Notes on Binder Design Against a CRM Domain-Containing Protein

The target is a CRM domain-containing protein from Verrucomicrobiota.

Target sequence: MEPLTPSQKRALKSRAQRMEATLKLGRQGASEAFCCQLKEALSQHQLVKVRFVEFKDERKSMARHLADSVGCHLVTVVGHVAVFFQPAPLSDAQASGEESSELMA

Starting binder sequence: GEEEAEELLRSFIEEARRWMEEVIREYNETNPGESLERKKRFLRSMFHIFKFNGKRKLRRRSPELAERFDEAFKRMMDEFMAEFERRNQ

Predicted structure:
Amino acid sequence: MEPLTPSQKRALKSRAQRMEATLKLGRQGASEAFCCQLKEALSQHQLVKVRFVEFKDERKSMARHLADSVGCHLVTVVGHVAVFFQPAPLSDAQASGEESSELMA
Amino acid sequence: GEEEAEELLRSFIEEARRWMEEVIREYNETNPGESLERKKRFLRSMFHIFKFNGKRKLRRRSPELAERFDEAFKRMMDEFMAEFERRNQ
Repeated sequence: MEPLTPSQKRALKSRAQRMEATLKLGRQGASEAFCCQLKEALSQHQLVKVRFVEFKDERKSMARHLADSVGCHLVTVVGHVAVFFQPAPLSDAQASGEESSELMA
Repeated sequence: GEEEAEELLRSFIEEARRWMEEVIREYNETNPGESLERKKRFLRSMFHIFKFNGKRKLRRRSPELAERFDEAFKRMMDEFMAEFERRNQ
């Protein structure tokens, strides 16, 4: 997966500032179910904000490992939130738009 | 074959074990006064994150390997956490 350019990262941070958290990482920490939820949310929304209930000193490290584990970008960690991004699969995004066009064509 | 699959699985498990040891060591060095309960929650969280990554990578090769990894990792994680708890009580 190619790294985000500085321009892409800035745009994503700007969008994320206006978002409500999509997921919450509770006091129990990350579970396999949480990792699955994050992966699913990224697949559906591409840009996902996670609020950490605890782990103030550890959240940057946890967020980096979450991103690596799920296979997505870590956009930023600010305050109690981490922002993750996964570009839509080119064929899925194009197929969705192209499928509509191809079906209408 | 099966011999290559077992070697790959063993490699992933050995990497996981080393990673878990590093996570525990680094965490203890930076959080010496942290309560046992908080240490356990953090460590379990990191271990689950790592396991999810290993399963994802192995599933691309073989869903069966991913399941074998899941089971082996779970056993290793449980033993690791039990030993961690005994040493830090």

Every structure and every binding effect described here is computed, the effects being predicted by scoring interfaces that a model generated; nothing was measured.

Mutant 1. Three edits go in together: tryptophan in place of Tyr27 on the binder's helix 1, phenylalanine in place of Asn31 in the loop, and leucine in place of Ile49 on helix 2. Tyr27 stacks against the target's Glu58 and hydrogen-bonds to it, Asn31 only grazes Glu58, and Ile49 sits on the target's Ala30, His65 and Leu66, with its backbone hydrogen-bonded to Ser69. The mutant is predicted to destabilize the complex strongly, and the running best stays the starting design. The model no longer places the binder with confidence, so no new contacts can be read and no single edit can be blamed.

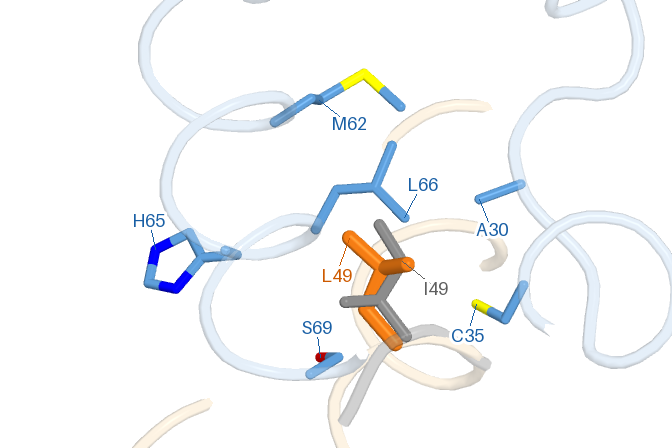
Leucine in place of Ile49, with the old side chain gray, the new one orange and the target's Ala30, His65, Leu66 and Ser69 among the residues in blue. Here and below, any dashes link polar atoms that lie close in one sampled model; a bond that most other predictions lack is treated as absent in the text.

Mutant 2. Arginine in place of Trp19 on helix 1 is paired with glutamate in place of His48 on helix 2. Trp19 lies against the target's His65, and His48 against Ser31. Together the edits are predicted to stabilize the complex, and both are carried forward. Arg19 now forms a salt bridge with the target's Asp68, while Glu48 keeps the contact with Ser31. The binder's Arg38 also trades its salt bridge with Glu54 for one with Glu58. The new opposite-charge pair at Asp68 may help, though the two edits are not separated.

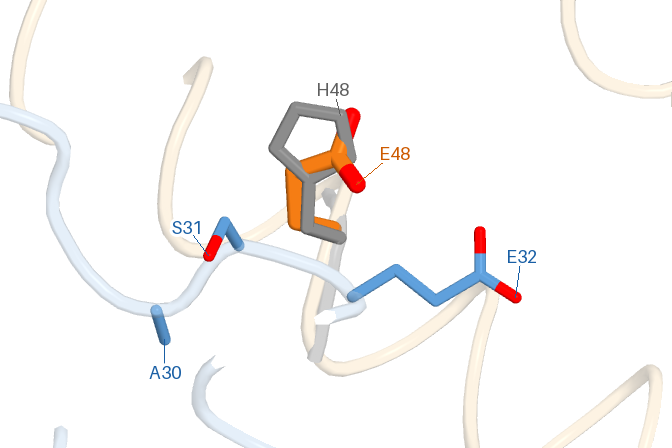
Glutamate in place of His48, near the target's Ala30, Ser31 and Glu32.

Mutant 3. On helix 2, tyrosine in place of Met46 comes with threonine in place of Asn53. Met46 rests on the target's Met62 and His65; Asn53 touches Ser69 and hydrogen-bonds to it through its backbone. A large predicted destabilization follows, so the running best is unchanged. Yet Tyr46 keeps its packing and adds hydrogen bonds to Ser61 and to the backbone of Ser61 and Met62, and Thr53 hydrogen-bonds to Ser69. Elsewhere the binder's Tyr27 loses its hydrogen bond to Glu58, and Phe52 its contact with Lys39. These losses look too small to explain the whole drop.

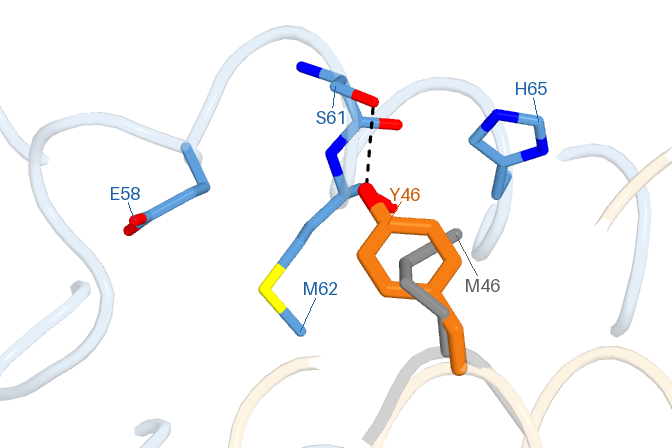
Tyrosine in place of Met46, with the target's Glu58, Ser61, Met62 and His65.

Mutant 4. Arginine in place of Glu26 on helix 1 joins alanine in place of Ser45 on helix 2. Glu26 makes a salt bridge with the target's Arg64. Ser45 hydrogen-bonds to the backbone of Ala30 and leans on Phe55. The pair is predicted to destabilize the complex by a wide margin, and neither edit is kept. Arg26 now sits close to Arg64, like charge near like, and Ala45 still meets Phe55 but cannot make the hydrogen bond. Either loss could contribute; the mutant does not tell them apart.

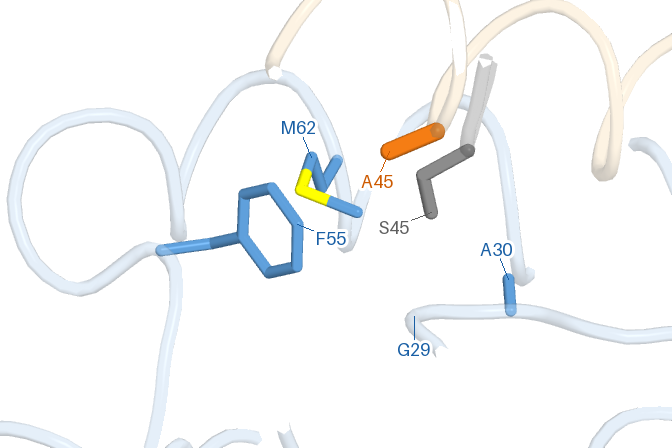
Alanine in place of Ser45, with the target's Gly29, Ala30, Phe55 and Met62.

Mutant 5. Lysine in place of Ile49 and tyrosine in place of Asn53 both fall on helix 2. Ile49 packs against the target's Ala30, His65 and Leu66, and both old residues hydrogen-bond to Ser69 through their backbones. Once more the complex is predicted to be strongly destabilized, and the running best stands. The binder has no reliable placement, so there are no new contacts to compare. A likely contributor is the charge on lysine, which suits a site beside Ala30 and Leu66 poorly, but the bulk of Tyr53 may matter as well.

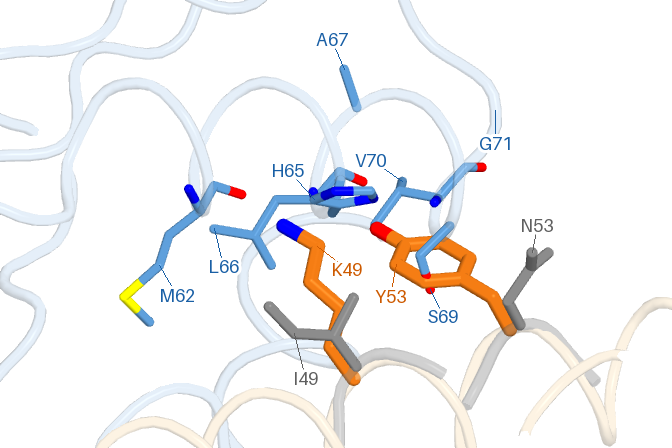
Lysine in place of Ile49 and tyrosine in place of Asn53, laid onto the earlier design's pose, near the target's His65, Leu66 and Ser69.

Mutant 6. Glutamine in place of Arg38 and valine in place of Ile49 are both on helix 2. Arg38 forms salt bridges with the target's Asp57 and Glu58, and Ile49 has the contacts just described. Predicted stability falls heavily, and the running best is kept. Again the modelled pose is too uncertain to read. Glutamine carries no charge, so it cannot replace the salt bridges to this acidic stretch, and valine is smaller than isoleucine; which matters more is unknown.

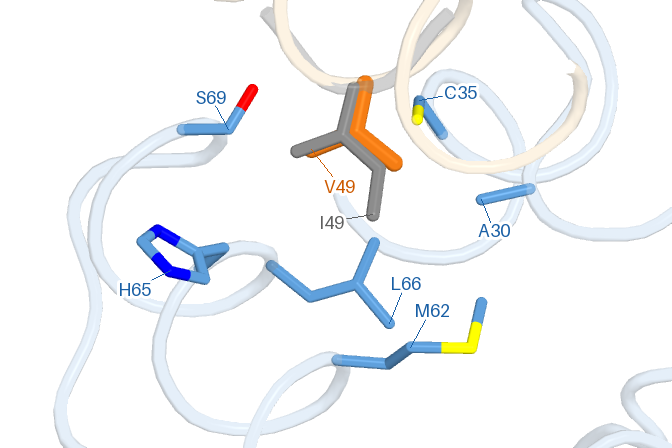
Valine in place of Ile49, laid onto the earlier design's pose, with the target's Ala30, His65, Leu66 and Ser69.

Mutant 7. This is a single edit, tryptophan in place of Phe52 on helix 2. Phe52 packs on the target's Cys35, Cys36, Lys39 and Val70. The change is predicted to stabilize the complex, and Trp52 joins the running best. It keeps all four neighbours and reaches Glu32 and Ser69 too. There is a price: the binder's Ile49 loses its contact with His65, and the backbone hydrogen bonds from Ile49 and Asn53 to Ser69 disappear. The larger aromatic surface probably outweighs those losses.

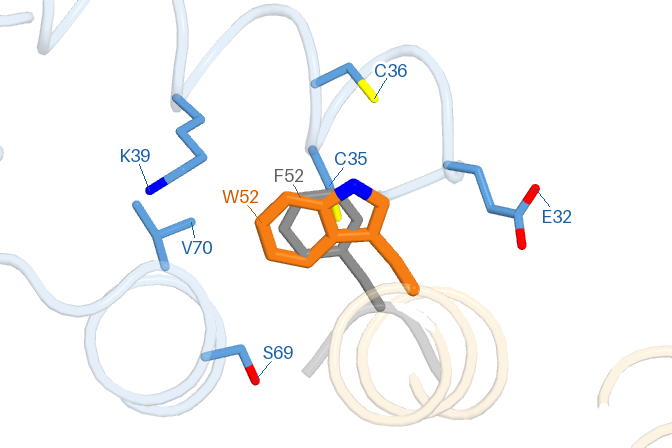
Tryptophan in place of Phe52, with the target's Glu32, Cys35, Cys36, Lys39, Ser69 and Val70.

Mutant 8. Isoleucine in place of Lys57, on helix 2, is the only edit. Lys57 has no steady contact with the target. The complex is predicted to be about as stable as before, and the edit is not carried forward. Ile57 finds no steady contact either, though the binder's Lys55 gains a salt bridge with the target's Glu32. A position that does not touch the target would be expected to have little direct effect.

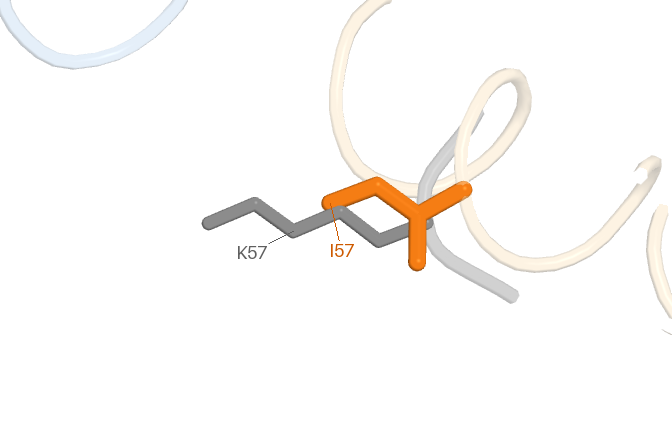
Isoleucine in place of Lys57, with no target residue close enough to be drawn.

Mutant 9. Isoleucine in place of Glu48 and leucine in place of Lys51 make helix 2 greasier. Glu48 touches the target's Ser31 and hydrogen-bonds to the backbone of Glu32, although its charge lies near that residue's like charge. Lys51 packs on Glu32 and forms a salt bridge with it. The mutant is predicted to destabilize the complex, and the running best remains. Ile48 and Leu51 both still touch Glu32, and Lys55 picks up a salt bridge to it, but the original polar links are gone. Their loss beside a charged residue is a plausible cause.

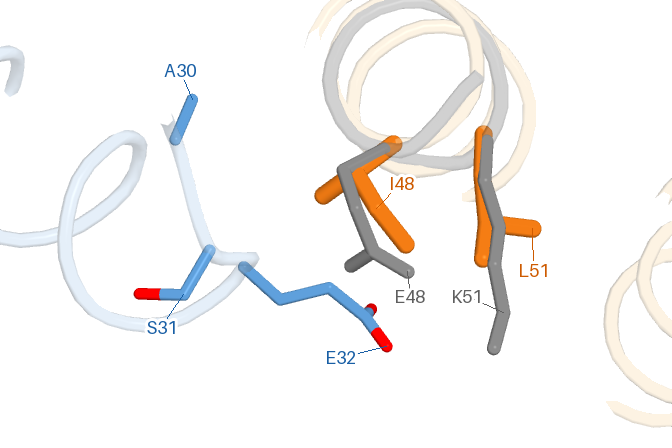
Isoleucine in place of Glu48 and leucine in place of Lys51, near the target's Ala30, Ser31 and Glu32.

Mutant 10. Asparagine in place of Val23 on helix 1, asparagine in place of Ser45 and phenylalanine in place of Trp52, both on helix 2, are tried at once. Val23 packs on the target's His65; Ser45 hydrogen-bonds to the backbone of Ala30 and touches Phe55; Trp52 has the broad contacts gained in mutant 7. The trio is predicted to be strongly destabilizing, and none is adopted. No confident placement survives. Going back to phenylalanine gives up aromatic surface, but the two asparagines may do as much harm or more.

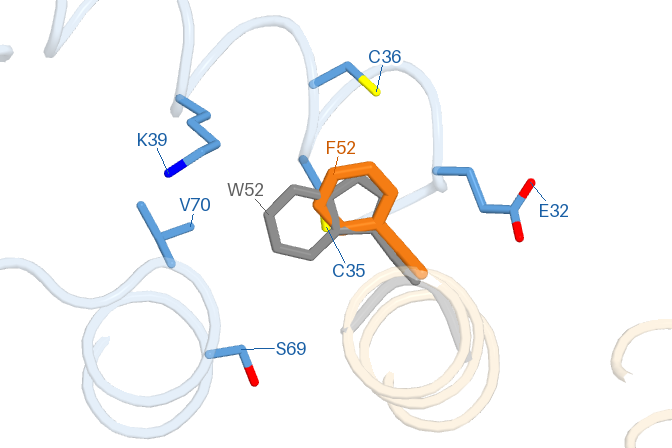
Phenylalanine in place of Trp52, laid onto the earlier design's pose, with the target's Glu32, Cys35, Cys36, Lys39, Ser69 and Val70.

Mutant 11. Asparagine in place of Glu48 is tested alone. Glu48 touches the target's Ser31, hydrogen-bonds to the backbone of Glu32 and sits near that residue's negative charge. Predicted stability hardly moves, and the running best keeps Glu48. Asn48 retains the Ser31 contact but not the hydrogen bond. Being uncharged, it also escapes the repulsion from Glu32, so the loss and the relief may cancel.

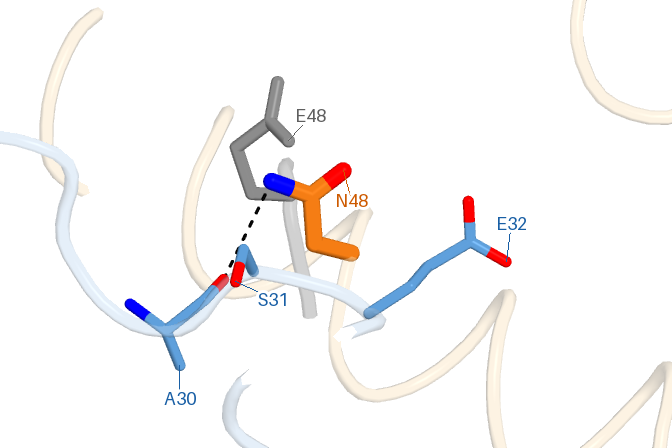
Asparagine in place of Glu48, with the target's Ala30, Ser31 and Glu32.

Mutant 12. Three edits combine: histidine in place of Asn31 in the loop, and isoleucine in place of Met46 and aspartate in place of Glu48 on helix 2. Asn31 just grazes the target's Asp57, Met46 packs on Met62 and His65, and Glu48 is as described above. The set is predicted to stabilize the complex, and all three edits enter the running best. His31 now hydrogen-bonds to the backbone of Asp57, Ile46 keeps His65 but not Met62, and Asp48 keeps only Ser31. The binder's Phe42 gains Ser61 and Ile49 regains His65, while Val23 and Phe50 let go of His65. The new loop hydrogen bond is a reasonable candidate for the gain, but no mutant isolates it.

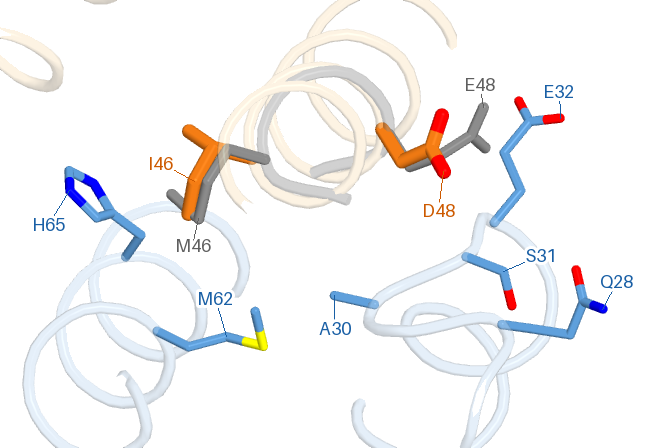
Aspartate in place of Glu48 and isoleucine in place of Met46, with the target's Ser31, Glu32, Met62 and His65 among those drawn.

Mutant 13. Tyrosine in place of Arg19 on helix 1 accompanies asparagine in place of Asp48 on helix 2. Arg19 now has only a marginal contact with the target's His65, and Asp48 packs on Ser31. The prediction is a destabilized complex, and the running best holds. Tyr19 both packs on and hydrogen-bonds to His65, and the binder's Lys51 gains a salt bridge with Glu32, whereas Asn48 makes only faint contacts. On balance these contacts do not explain the result.

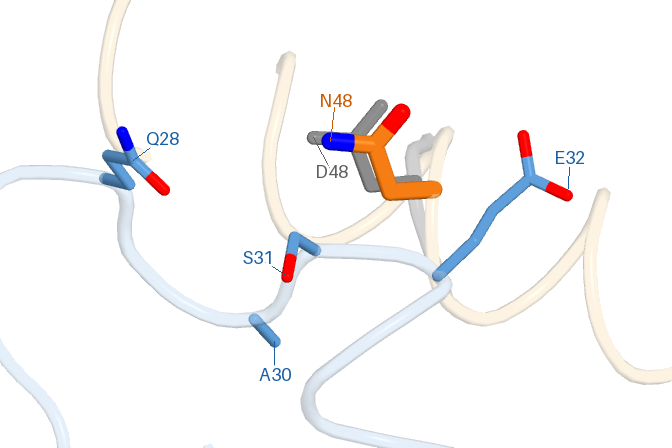
Asparagine in place of Asp48, with the target's Gln28, Ala30, Ser31 and Glu32.

Mutant 14. Helix 2 takes leucine in place of Phe42, threonine in place of Asn53 and methionine in place of Arg56. Phe42 packs on the target's Glu58, Ser61 and Met62; Asn53 on Ser69; Arg56 lies along Lys39 despite the like charge and hydrogen-bonds to the backbone of Ser69. The mutant is predicted to destabilize the complex greatly, and the running best is unchanged. Leu42 drops Ser61, Thr53 hydrogen-bonds to Ser69, and Met56 has no steady contact. Lost aromatic surface at 42 and the lost hydrogen bond at 56 may both contribute.

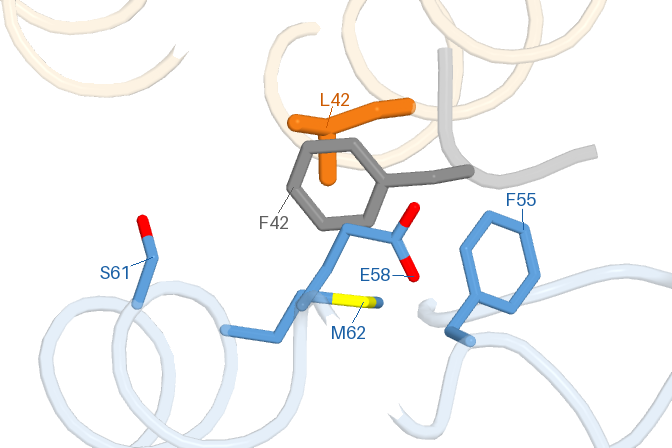
Leucine in place of Phe42, with the target's Phe55, Glu58, Ser61 and Met62.

Mutant 15. Methionine in place of Arg41, arginine in place of Phe42 and asparagine in place of Trp52 again alter helix 2. Arg41 has a salt bridge with the target's Glu54 and packs on Phe55; Phe42 covers Glu58, Ser61 and Met62; Trp52 covers Glu32, Cys35, Cys36, Lys39 and Val70. A severe loss of stability is predicted, and nothing is carried forward. The pose is not dependable. The edits remove two aromatic side chains and one salt bridge, a combination likely to cost much, in shares that cannot be assigned.

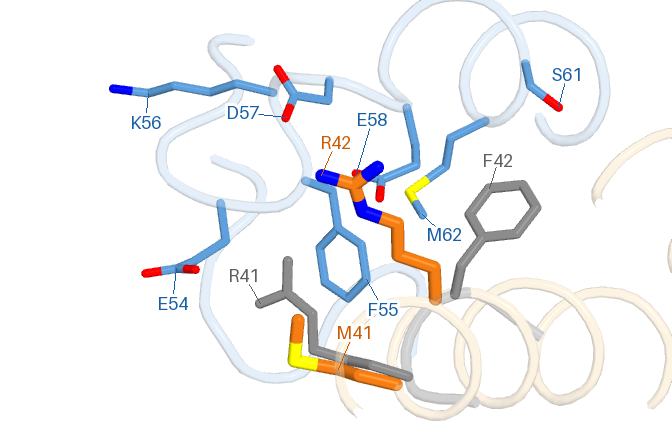
Arginine in place of Phe42 and methionine in place of Arg41, laid onto the earlier design's pose, near the target's Glu54, Phe55, Glu58 and Met62.

Mutant 16. Tyrosine in place of Arg38, leucine in place of Phe50 and arginine in place of Lys51 are all on helix 2. Arg38 holds salt bridges with the target's Asp57 and Glu58; Phe50 brushes His65 and Ser69, and Lys51 brushes Glu32. Strong destabilization is predicted, leaving the running best in place. Tyr38 packs on Phe55 and Glu58 and hydrogen-bonds to Glu58, but the salt bridges are gone, as are the hydrogen bonds from the binder's Tyr27 and His31. Losing positive charge beside two acids is a likely part of the cause.

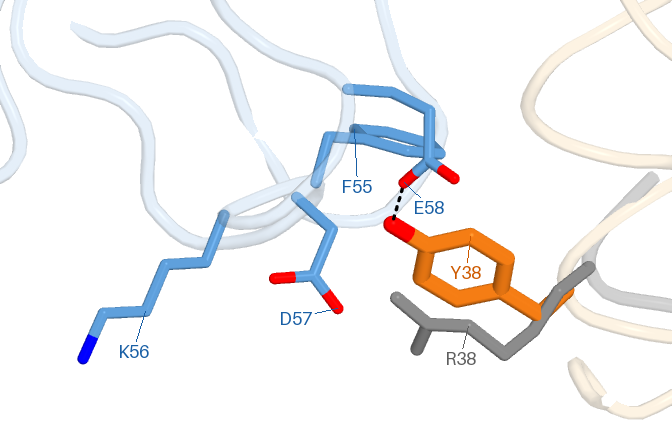
Tyrosine in place of Arg38, with the old binder laid onto the new pose and the target's Phe55, Asp57 and Glu58 among those drawn.

Mutant 17. Arginine in place of Tyr27, on helix 1, stands alone. Tyr27 packs on the target's Glu58 and hydrogen-bonds to it. The edit is predicted to destabilize the complex, and the running best keeps tyrosine. Although Asp57 and Glu58 are both acidic, Arg27 scarcely touches either, and the binder's His31 loses its hydrogen bond to the backbone of Asp57. Opposite charge probably cannot make up here for the lost packing and hydrogen bonds.

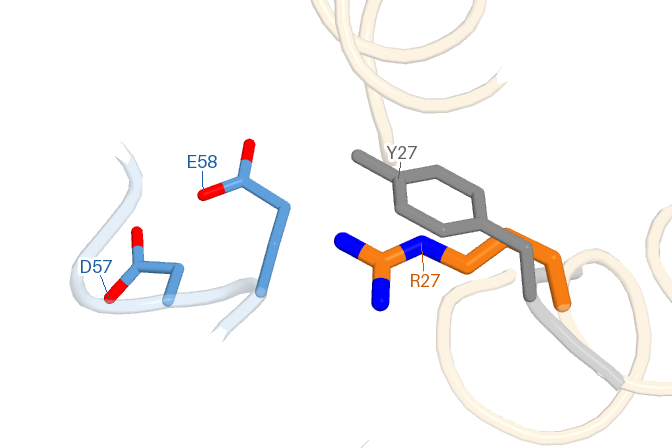
Arginine in place of Tyr27, with the target's Asp57 and Glu58.

The overall best is therefore the design from mutant 12, which carries Arg19, His31, Ile46, Asp48 and Trp52 and is predicted to be far more stable in complex than the starting design.

Final binder sequence: GEEEAEELLRSFIEEARRRMEEVIREYNETHPGESLERKKRFLRSIFDIFKWNGKRKLRRRSPELAERFDEAFKRMMDEFMAEFERRNQ

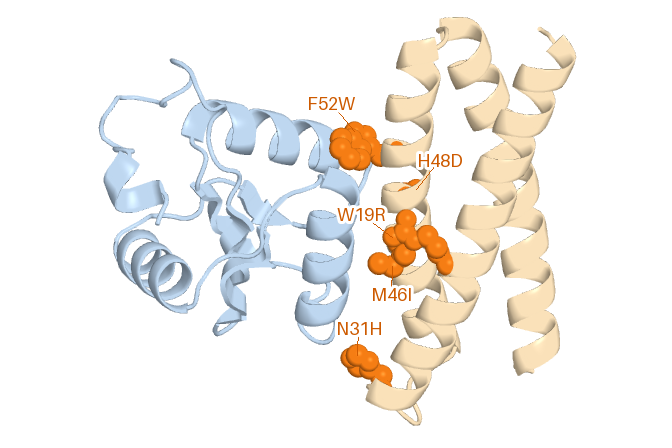
The whole final complex, with the target pale blue, the binder pale orange and the side chains that differ from the start shown as orange spheres.

What does this target want from a binder? The predictions favor a helix 2 that carries most of the interface. Position 52 has the clearest lesson: a large aromatic, tryptophan over phenylalanine, against the target's Cys35, Cys36, Lys39 and Val70. Position 27 favors tyrosine over arginine at Glu58, also on the evidence of a single edit.

Other lessons are less certain, because the edits came in groups. Isoleucine at 49 and phenylalanine at 42 look worth keeping, since every mutant that replaces either one does badly. The same holds for arginine at 38 and 41, facing the acidic stretch from Glu54 to Glu58, for Glu26 opposite Arg64, and for the small, polar Ser45 by Ala30. Asn53 and Arg56, near Ser69, are also best left alone. Histidine at 31 and isoleucine at 46 arrive in a favorable set, but their separate worth is unknown.

Position 48, near Ser31 and Glu32, is more tolerant: glutamate and asparagine are predicted to be nearly equal, and aspartate appears in the best design. Position 57, away from the target, matters little. The things to avoid are positive charge near Arg64, loss of positive charge near Asp57 and Glu58, and smaller or polar replacements for the aromatics at 42 and 52. A new hydrogen bond is no guarantee either, as mutants 3 and 13 show.